# Refining a nanobody against a DUF3820 family protein

The target is a DUF3820 family protein from Bacteroidota, of which this sequence may be a single domain. The binding site is mostly helical, with hydrophobic side chains bordered by glutamates and arginines, and includes the N-terminal loop.

Target sequence: MDFDPREQLLKLAHAKMPFGKYEGRFLVDLPEYYVIWLKNNRLPQGLLGRQILEVYELKLNGMESILRELRSRYRKP

Starting nanobody (VHH), numbered sequentially along the chain: QVQLVETGGGLVQAGGSLRLSCVASGGNLIAYASGWFRQAPGKERDFVAGIRLSLSGTYYQDSVKGRFTISRDNAKNTVYLQMNSLKPEDTAVYYCKAFVIGFGPGLRLADVWGRGTLVTVSS

Predicted starting complex, target first:
């Protein structure tokens, strides 16, 4: 199985919160306090949970603006 | 310029263990995803294991599940492949691959390969 992280990163850049206080907001645009709260208290299972953890890591590393730039440059996959 | 350097290859007896390391260097970058691939003589390069930034996303070829473990140390920009219970069919050149993102002049996205490290498993 080929590992395709480019496609995964593009999907992440376009992913939106499907429920809750910030439903419909891009994951990268969730407030940091909310991302931390989800991570610590109510992390979703499956793809969404993994995507939230990646947003958390990108925010920690100061790299979240890369998701916004990818979203503006490339169509939703 | 991003560079990946693999270390840890060598000759080992069947049943033995090796730990491969892949160190990333060059610029202000983060490896969004990293993986190990291998190429046996006369074969195409095959996926072995992959890991995403969050550490919750690990992937393994079926033939290595339970024997190999991929991990990463973000502070050292290093990805590891712990290979246990090695078999002669694991003999190959092992390559590190990373999909890096970062800042430079504009947005930087790149797939980068290492030079490879030879693993030989004797009977």
């Amino acid at each position: 199985m080929d590992f395709d992280p480019r496609e995964q990163l593009l999907k992440l850049a376009h992913a939106k919160m499907p429920f809750g206080k910030y439903e419909g907001r891009f994951l990268v645009d969730l407030p940091e306090y909310y991302v931390i709260w989800l991570k610590n208290n109510r992390l979703p299972q499956g793809l969404l949970g993994r995507q939230i953890l990646e947003v958390y890591e990108l925010k920690l590393n100061g790299m979240e603006s890369i998701l916004r730039e990818l979203r503006s440059r490339y169509r939703k996959p | 310029q991003v560079q990946l350097v693999e270390t840890g290859g060598g000759l080992v007896q069947a049943g033995g263990s090796l730990r491969l390391s892949c160190v990333a260097s060059g610029g202000n970058l983060i490896a969004y995803a990293s993986g190990w691939f291998r190429q046996a003589p006369g074969k195409e390069r095959d996926f072995v294991a992959g890991i995403r930034l969050s550490l919750s996303g690990t992937y393994y070829q079926d033939s290595v599940k339970g024997r190999f473990t991929i991990s990463r140390d973000n502070a050292k920009n290093t990805v590891y492949l712990q290979m246990n219970s090695l078999k002669p069919e694991d003999t190959a050149v092992y390559y590190c691959k990373a999909f890096v993102i970062g800042f430079g002049p504009g947005l930087r996205l790149a797939d980068v390969w290492g030079r490879g490290t030879l693993v030989t498993v004797s009977s």

At the start, the binder's CDR3 lays Phe99, Ile101, Phe103, Leu107 and Leu109 across a surface that includes target Leu9, Met63, Ile66 and Leu70. CDR1 reaches target Phe3 and Pro5, while binder Arg52 and Asp111 form salt bridges with target Glu54 and Arg6, respectively.

All structures and binding effects here are computed rather than measured. Each mutant is built on, and compared with, the best design so far, called the working design. Replacements always refer to the binder.

## 1. p.Tyr32His/p.Ala33Val

In CDR1, Tyr32 rests on target Pro5, Leu9 and Glu54 and hydrogen-bonds to that glutamate, while Ala33 sits against target Phe3 and Pro5. Following these replacements, the binder is predicted to bind far less tightly, and both are dropped.

The mutant cannot be placed reliably on the target. Histidine may cover the hydrophobic patch poorly, or valine may crowd a tight spot, but their effects cannot be separated.

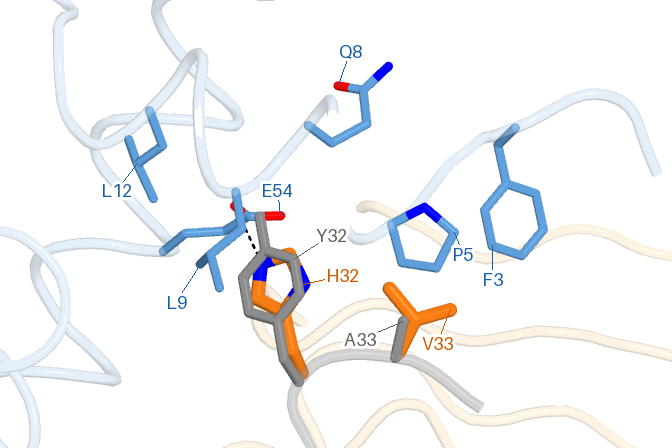
Binder p.Tyr32His/p.Ala33Val, with old side chains in gray, new ones in orange, and target residues including Phe3, Pro5, Leu9 and Glu54 in blue. Only one of the repeated predictions is pictured each time, with dashes for its possible hydrogen bonds; the text goes by what most predictions agree on, which may be fewer bonds.

## 2. p.Ser56Met

Ser56 in CDR2 grazes target Arg50 and Leu53. Methionine here yields a binder that is expected to grip less firmly than the working design, so serine stays.

Met56 only brushes target Arg50. Elsewhere, binder Ser54 leaves target Leu53, and binder Phe99 leaves target Leu9. The longer side chain seems to disturb existing packing without finding a pocket of its own.

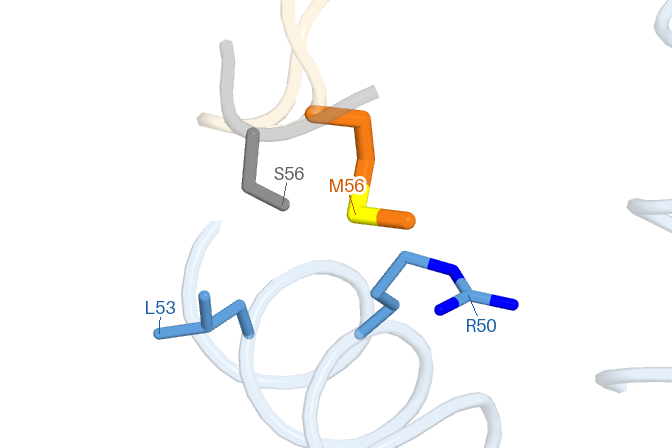
Binder p.Ser56Met beside target Arg50 and Leu53.

## 3. p.Ser34Ile

Ser34 in CDR1, which has only a glancing contact with target Phe3, becomes a bulkier, hydrophobic isoleucine. The prediction flags this mutant as probably far looser than the working design, and it is discarded.

No dependable bound arrangement emerges. Isoleucine may be too large for this position and displace the neighboring CDR1 residues that meet the target.

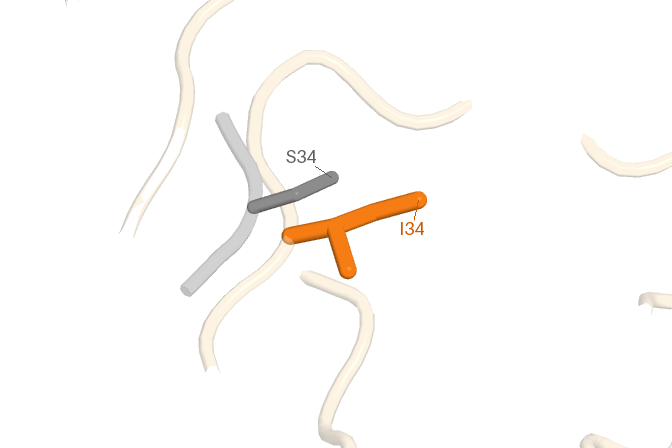
Binder p.Ser34Ile, with no target residue close enough to draw.

## 4. p.Ser34Ala

The same serine, at the fringe of target Phe3, now loses its hydroxyl. Grafting p.Ser34Ala onto the working design improves its modelled grip, and the replacement is carried forward.

Ala34 still hardly reaches the target, but the binder shifts. Its Tyr32 gains target Arg6, its Phe99 gains target Phe3, and its Leu107 forms a backbone hydrogen bond to target Arg73. In exchange, binder Tyr32 releases target Glu54, and binder Leu53 releases target Glu57. The benefit is probably indirect, with a small residue letting the loops settle differently.

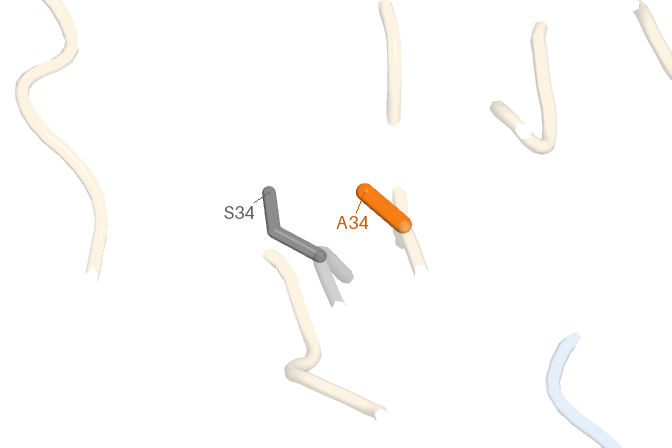
Binder p.Ser34Ala, with no target residue within drawing range.

## 5. p.Leu55Ile/p.Leu107Ala

Leu55 in CDR2 skims target Glu57. Leu107 in CDR3 lies against target Ile66, Glu69 and Leu70 and has its backbone hydrogen bond to target Arg73. Following both replacements, the binder is predicted to bind more tightly, and it becomes the working design.

Ile55 rests on target Glu54. Ala107 gives up target Ile66, keeps its other contacts and adds a backbone hydrogen bond to target Glu69. Binder Ile101 now meets target Leu70, and binder Arg108 meets target Arg73 despite their like charges. Alanine may let the CDR3 backbone approach the helix, although either replacement could account for the gain.

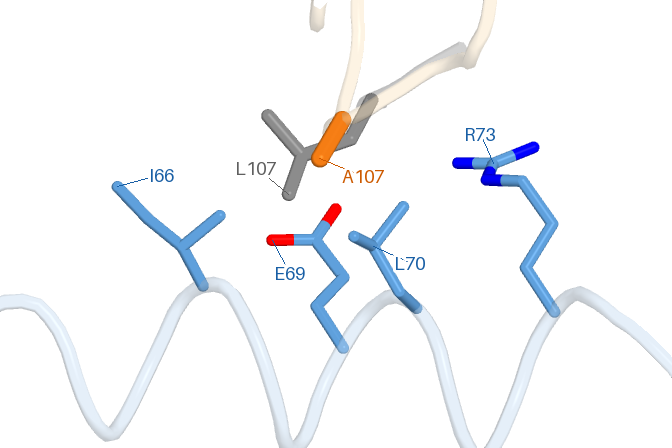
Binder p.Leu107Ala with target Ile66, Glu69, Leu70 and Arg73.

## 6. p.Arg108Thr

Arg108 in CDR3 leans on target Arg73, bringing positive charges together. Neutral threonine yields a binder computed to grip about as firmly as the working design, which therefore keeps arginine.

Thr108 also lies against target Arg73. The apparent repulsion may cost little, perhaps because water screens the charges.

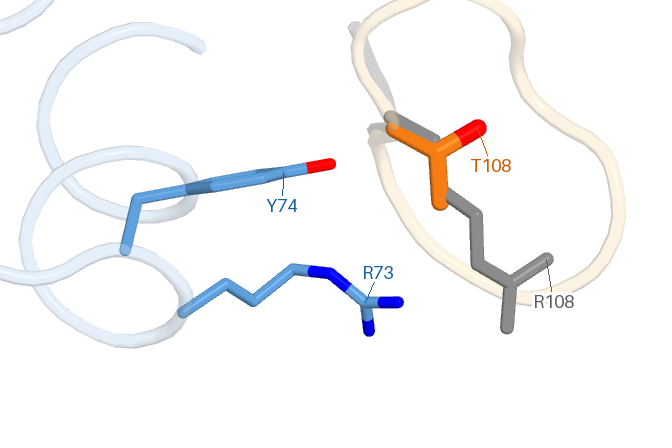
Binder p.Arg108Thr near target Arg73 and Tyr74.

## 7. p.Ser54Leu

In the working design, Ser54 of CDR2 hydrogen-bonds to target Glu54, which a leucine side chain cannot do. This mutant is flagged in the prediction as probably tighter, and leucine is kept.

Leu54 lightly touches target Glu57, Leu58, Asn61 and Met63. Binder Arg52 loses a hydrogen bond to target Gln8, and binder Ile101 slips off target Leu70. These contacts do not clearly explain the gain, though covering a partly hydrophobic surface may be worth more than a hydrogen bond that competes with water.

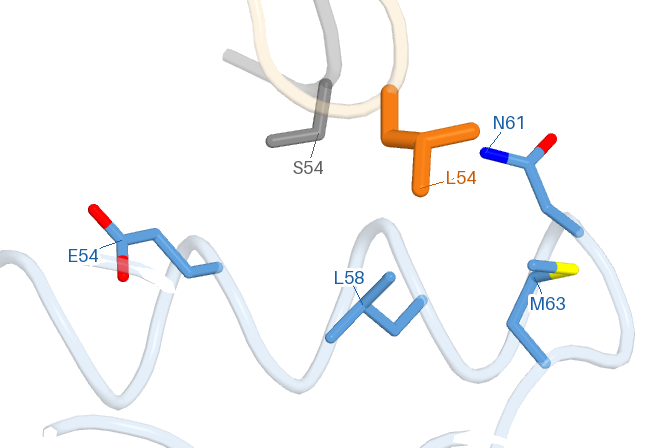
Binder p.Ser54Leu among target Glu54, Leu58, Asn61 and Met63.

## 8. p.Arg108Thr

Threonine is tried again, now with binder Leu54 present, and with Arg108 still against target Arg73. Grafting it onto the working design leaves the predicted grip essentially unchanged, so it is not adopted.

Thr108 hydrogen-bonds to target Arg73, while binder Leu54 gains a backbone hydrogen bond to target Asn61 and packing against target Met63. The new interactions may merely compensate for the packing that arginine supplies.

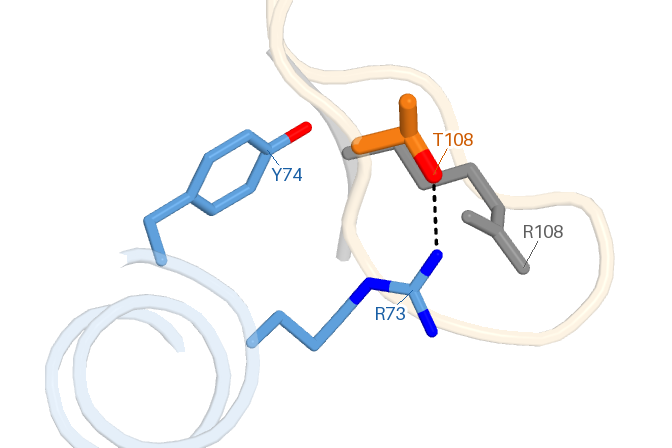
Binder p.Arg108Thr alongside target Arg73 and Tyr74.

## 9. p.Gly50Arg

Gly50 in CDR2 scarcely reaches target Phe3. Following its replacement by arginine, the binder is expected to bind about as tightly as the working design, and glycine remains.

Arg50 hydrogen-bonds to the backbone of target Phe3 and lies against that residue and target Pro5. Binder Ala33 also gains target Phe3, but binder Phe47 and Phe99 lose it, and binder Tyr32 trades target Arg6 for Glu54. Arginine appears to redistribute contacts for no net benefit.

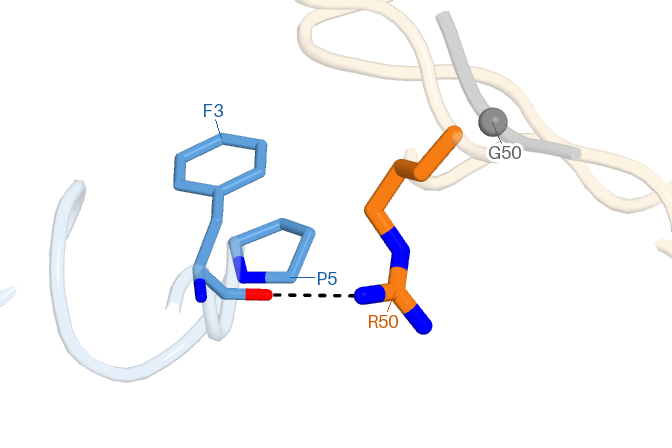
Binder p.Gly50Arg next to target Phe3 and Pro5.

## 10. p.Leu53Met

Leu53 in CDR2 has no consistent target contact in the working design. Methionine yields a binder predicted to grip about as firmly, and it is not carried forward.

Met53 finds no lasting partner either. Exchanging similarly sized hydrophobic residues probably matters little when neither engages the target.

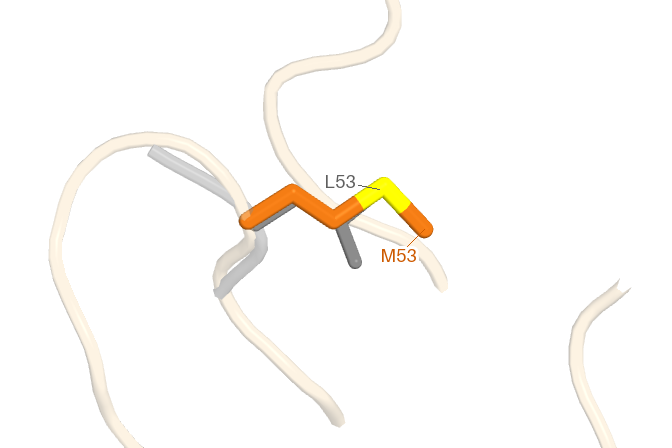
Binder p.Leu53Met, with no target residue near enough to show.

## 11. p.Leu54Val/p.Phe103Glu

Leu54 in CDR2 brushes target Glu57, Leu58, Asn61 and Met63, while Phe103 in CDR3 rests on target Ile66. The prediction flags the pair of replacements as probably much looser than the working design, and neither is kept.

Val54 retains only a faint contact with target Glu57, and Glu103 has no stable partner, although binder Ile101 regains target Leu70. A carboxylate is a poor substitute for an aromatic ring beside isoleucine, and valine has less reach than leucine. Either change, or both, could be responsible.

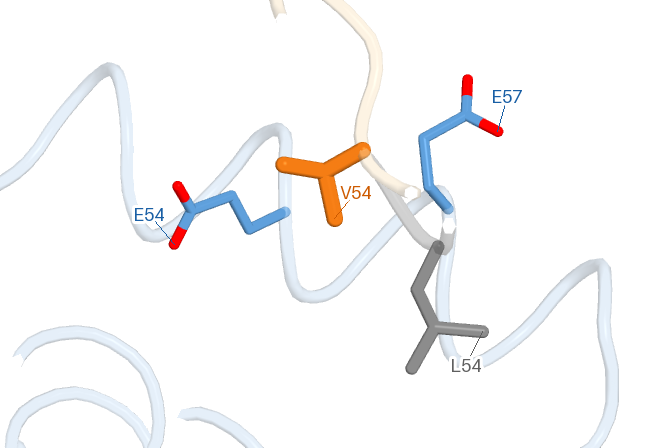
Binder p.Leu54Val near target Glu54 and Glu57, with the old binder laid onto the new pose.

## 12. p.Gly106Glu

Gly106 in CDR3 sits at the margin of target Glu69 and Arg73. Grafting glutamate here leaves the computed grip about the same, so glycine stays.

Glu106 lies along target Arg73 and forms a salt bridge with it, and binder Ile101 picks up target Leu70. The attraction may be offset by the cost of shedding water or by the nearby negative charge of target Glu69.

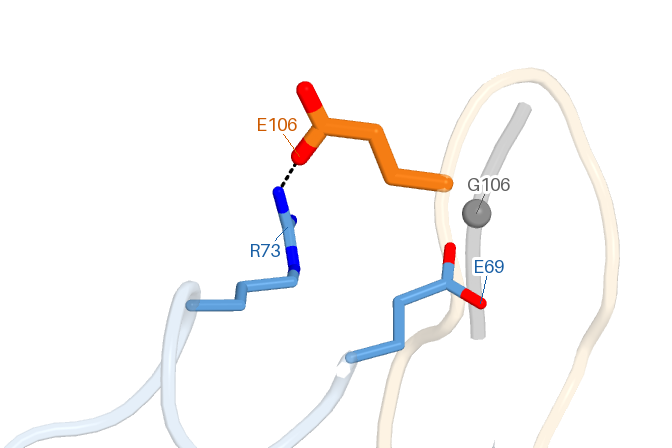
Binder p.Gly106Glu with target Glu69 and Arg73.

## 13. p.Ala34Thr

Ala34 in CDR1 makes only marginal contact with target Phe3. Following p.Ala34Thr, the binder is predicted to bind about as tightly as the working design, which retains alanine.

Thr34 is similarly peripheral, and binder Leu54 gains packing against target Met63. Threonine has a hydroxyl like serine and a branch like isoleucine, so neither feature alone explains the earlier results. A size limit is plausible, but the advantage of alanine over serine remains unexplained.

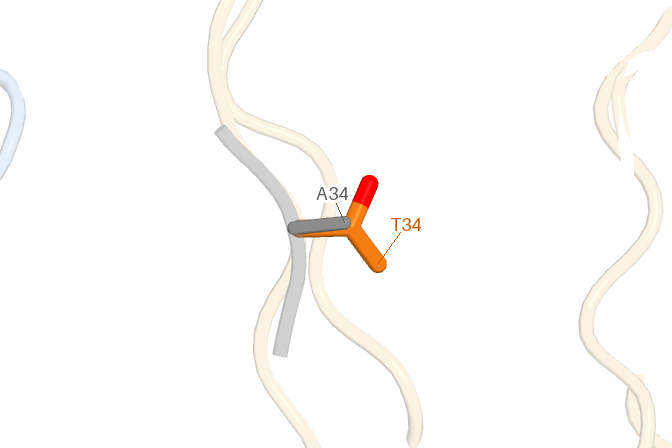
Binder p.Ala34Thr, with no target residue close enough to appear.

## 14. p.Gly57Thr

Gly57 in CDR2 has no persistent contact with the target. Threonine yields a binder that is expected to grip more firmly, and it joins the working design.

Thr57 makes no steady contact itself. However, binder Leu54 now packs against target Glu54, binder Ile55 against target Leu53, and binder Ile101 against target Leu9. Threonine restricts the backbone more than glycine does, so it may hold CDR2 in a shape that suits the helix.

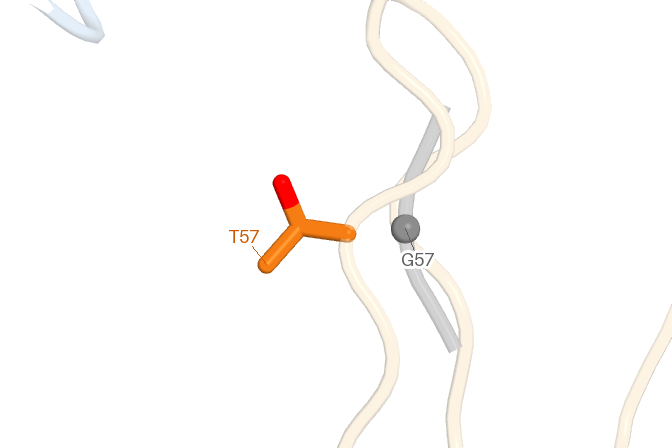
Binder p.Gly57Thr, with no target residue in drawing range.

## 15. p.Phe99Leu

Phe99 in CDR3 nestles against target Phe3 and Pro5. Its replacement by leucine is flagged as probably looser in the prediction, and phenylalanine stays.

Leu99 keeps target Pro5 and reaches target Arg6, but loses target Phe3. Binder Tyr32 moves from target Arg6 to Glu54, and binder Pro105 gains a backbone hydrogen bond to target Arg73. These gains apparently fail to make up for the lost contact between aromatic residues.

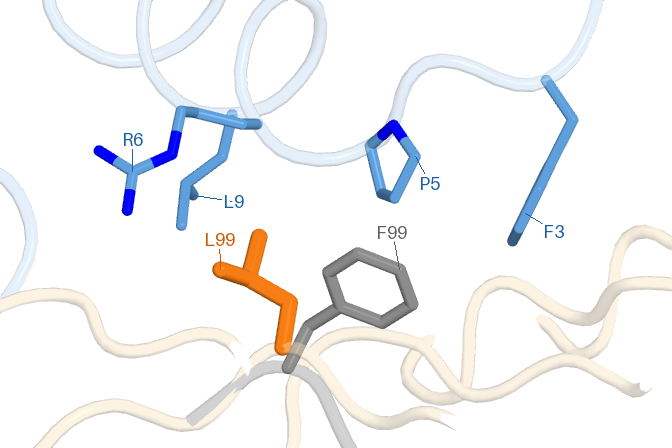
Binder p.Phe99Leu among target Phe3, Pro5, Arg6 and Leu9.

## 16. p.Arg108Leu

Arg108 in CDR3, still beside the like-charged target Arg73, is exchanged for a hydrophobic residue. Grafting leucine onto the working design loosens its modelled grip, so the replacement is dropped.

Leu108 spreads across target Glu69, Leu70, Arg73 and Tyr74. Meanwhile, binder Ala107 loses its packing and backbone hydrogen bond with target Glu69, and binder Ile101 loses target Leu70. Since threonine is tolerated here, losing the charge is an unlikely cause. More likely, leucine wedges in at its neighbors' expense.

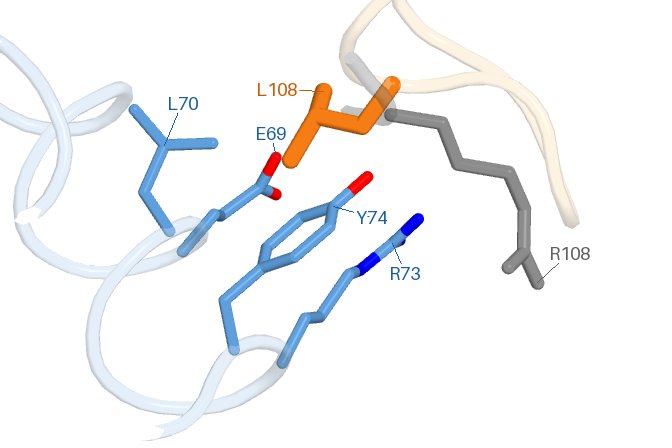
Binder p.Arg108Leu against target Glu69, Leu70, Arg73 and Tyr74.

## 17. p.Tyr59Val

Tyr59 in CDR2 lies against target Asp2 and Phe3. Following p.Tyr59Val, the binder is predicted to bind about as tightly as the working design, and tyrosine is retained.

Val59 holds only target Phe3, and the binder's framework residue Phe47 loses target Met1. This suggests that contacts with the very tip of the target chain contribute little.

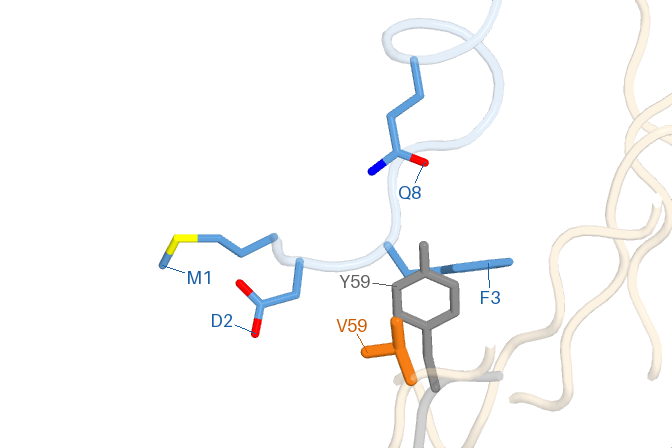
Binder p.Tyr59Val near target Met1, Asp2, Phe3 and Gln8.

## The resulting design

The best design overall carries p.Ser34Ala/p.Ser54Leu/p.Leu55Ile/p.Gly57Thr/p.Leu107Ala. It is predicted to bind far more tightly than the starting nanobody, with a confidently modelled interface.

Final sequence: QVQLVETGGGLVQAGGSLRLSCVASGGNLIAYAAGWFRQAPGKERDFVAGIRLLISTTYYQDSVKGRFTISRDNAKNTVYLQMNSLKPEDTAVYYCKAFVIGFGPGARLADVWGRGTLVTVSS

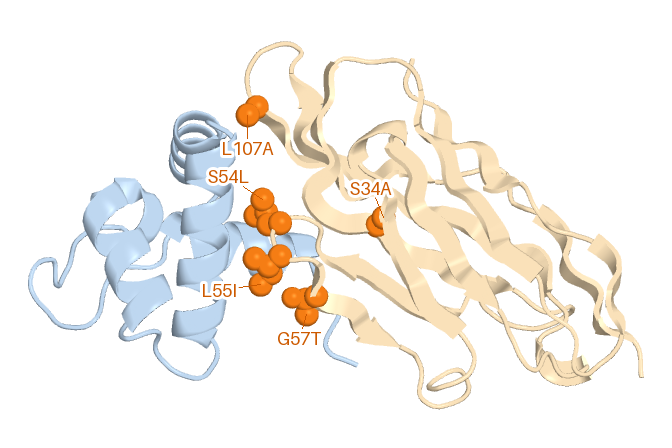
The whole final complex, with the target in pale blue, the binder in pale orange and side chains that differ from the start as orange spheres.

## What this target wants from a binder

The predictions favor hydrophobic coverage of the target's N-terminal region and helices. Binder Tyr32, Ala33, Phe47, Tyr59 and Phe99 surround target Phe3 and Pro5, with phenylalanine preferred to leucine at position 99 and valine sufficient at 59. Binder Ile101, Phe103 and Leu109 cover the surface around target Ile66 and Leu70, while a small Ala107 makes backbone hydrogen bonds to target Glu69 and Arg73.

In CDR2, the favored design keeps the salt bridge from binder Arg52 to target Glu54, with Leu54 and Ile55 lying along the same helix. Supporting positions matter too: the predictions prefer threonine to glycine at binder position 57, and alanine or threonine at 34.

They disfavor isoleucine at binder position 34, methionine at 56, and leucine at 108, where polar arginine and threonine do about equally well. They also strongly disfavor p.Tyr32His/p.Ala33Val and p.Leu54Val/p.Phe103Glu as pairs. Added polar contacts from binder positions 50, 106 and 108 bring no clear predicted gain, so weigh each new contact against what the rest of the interface gives up.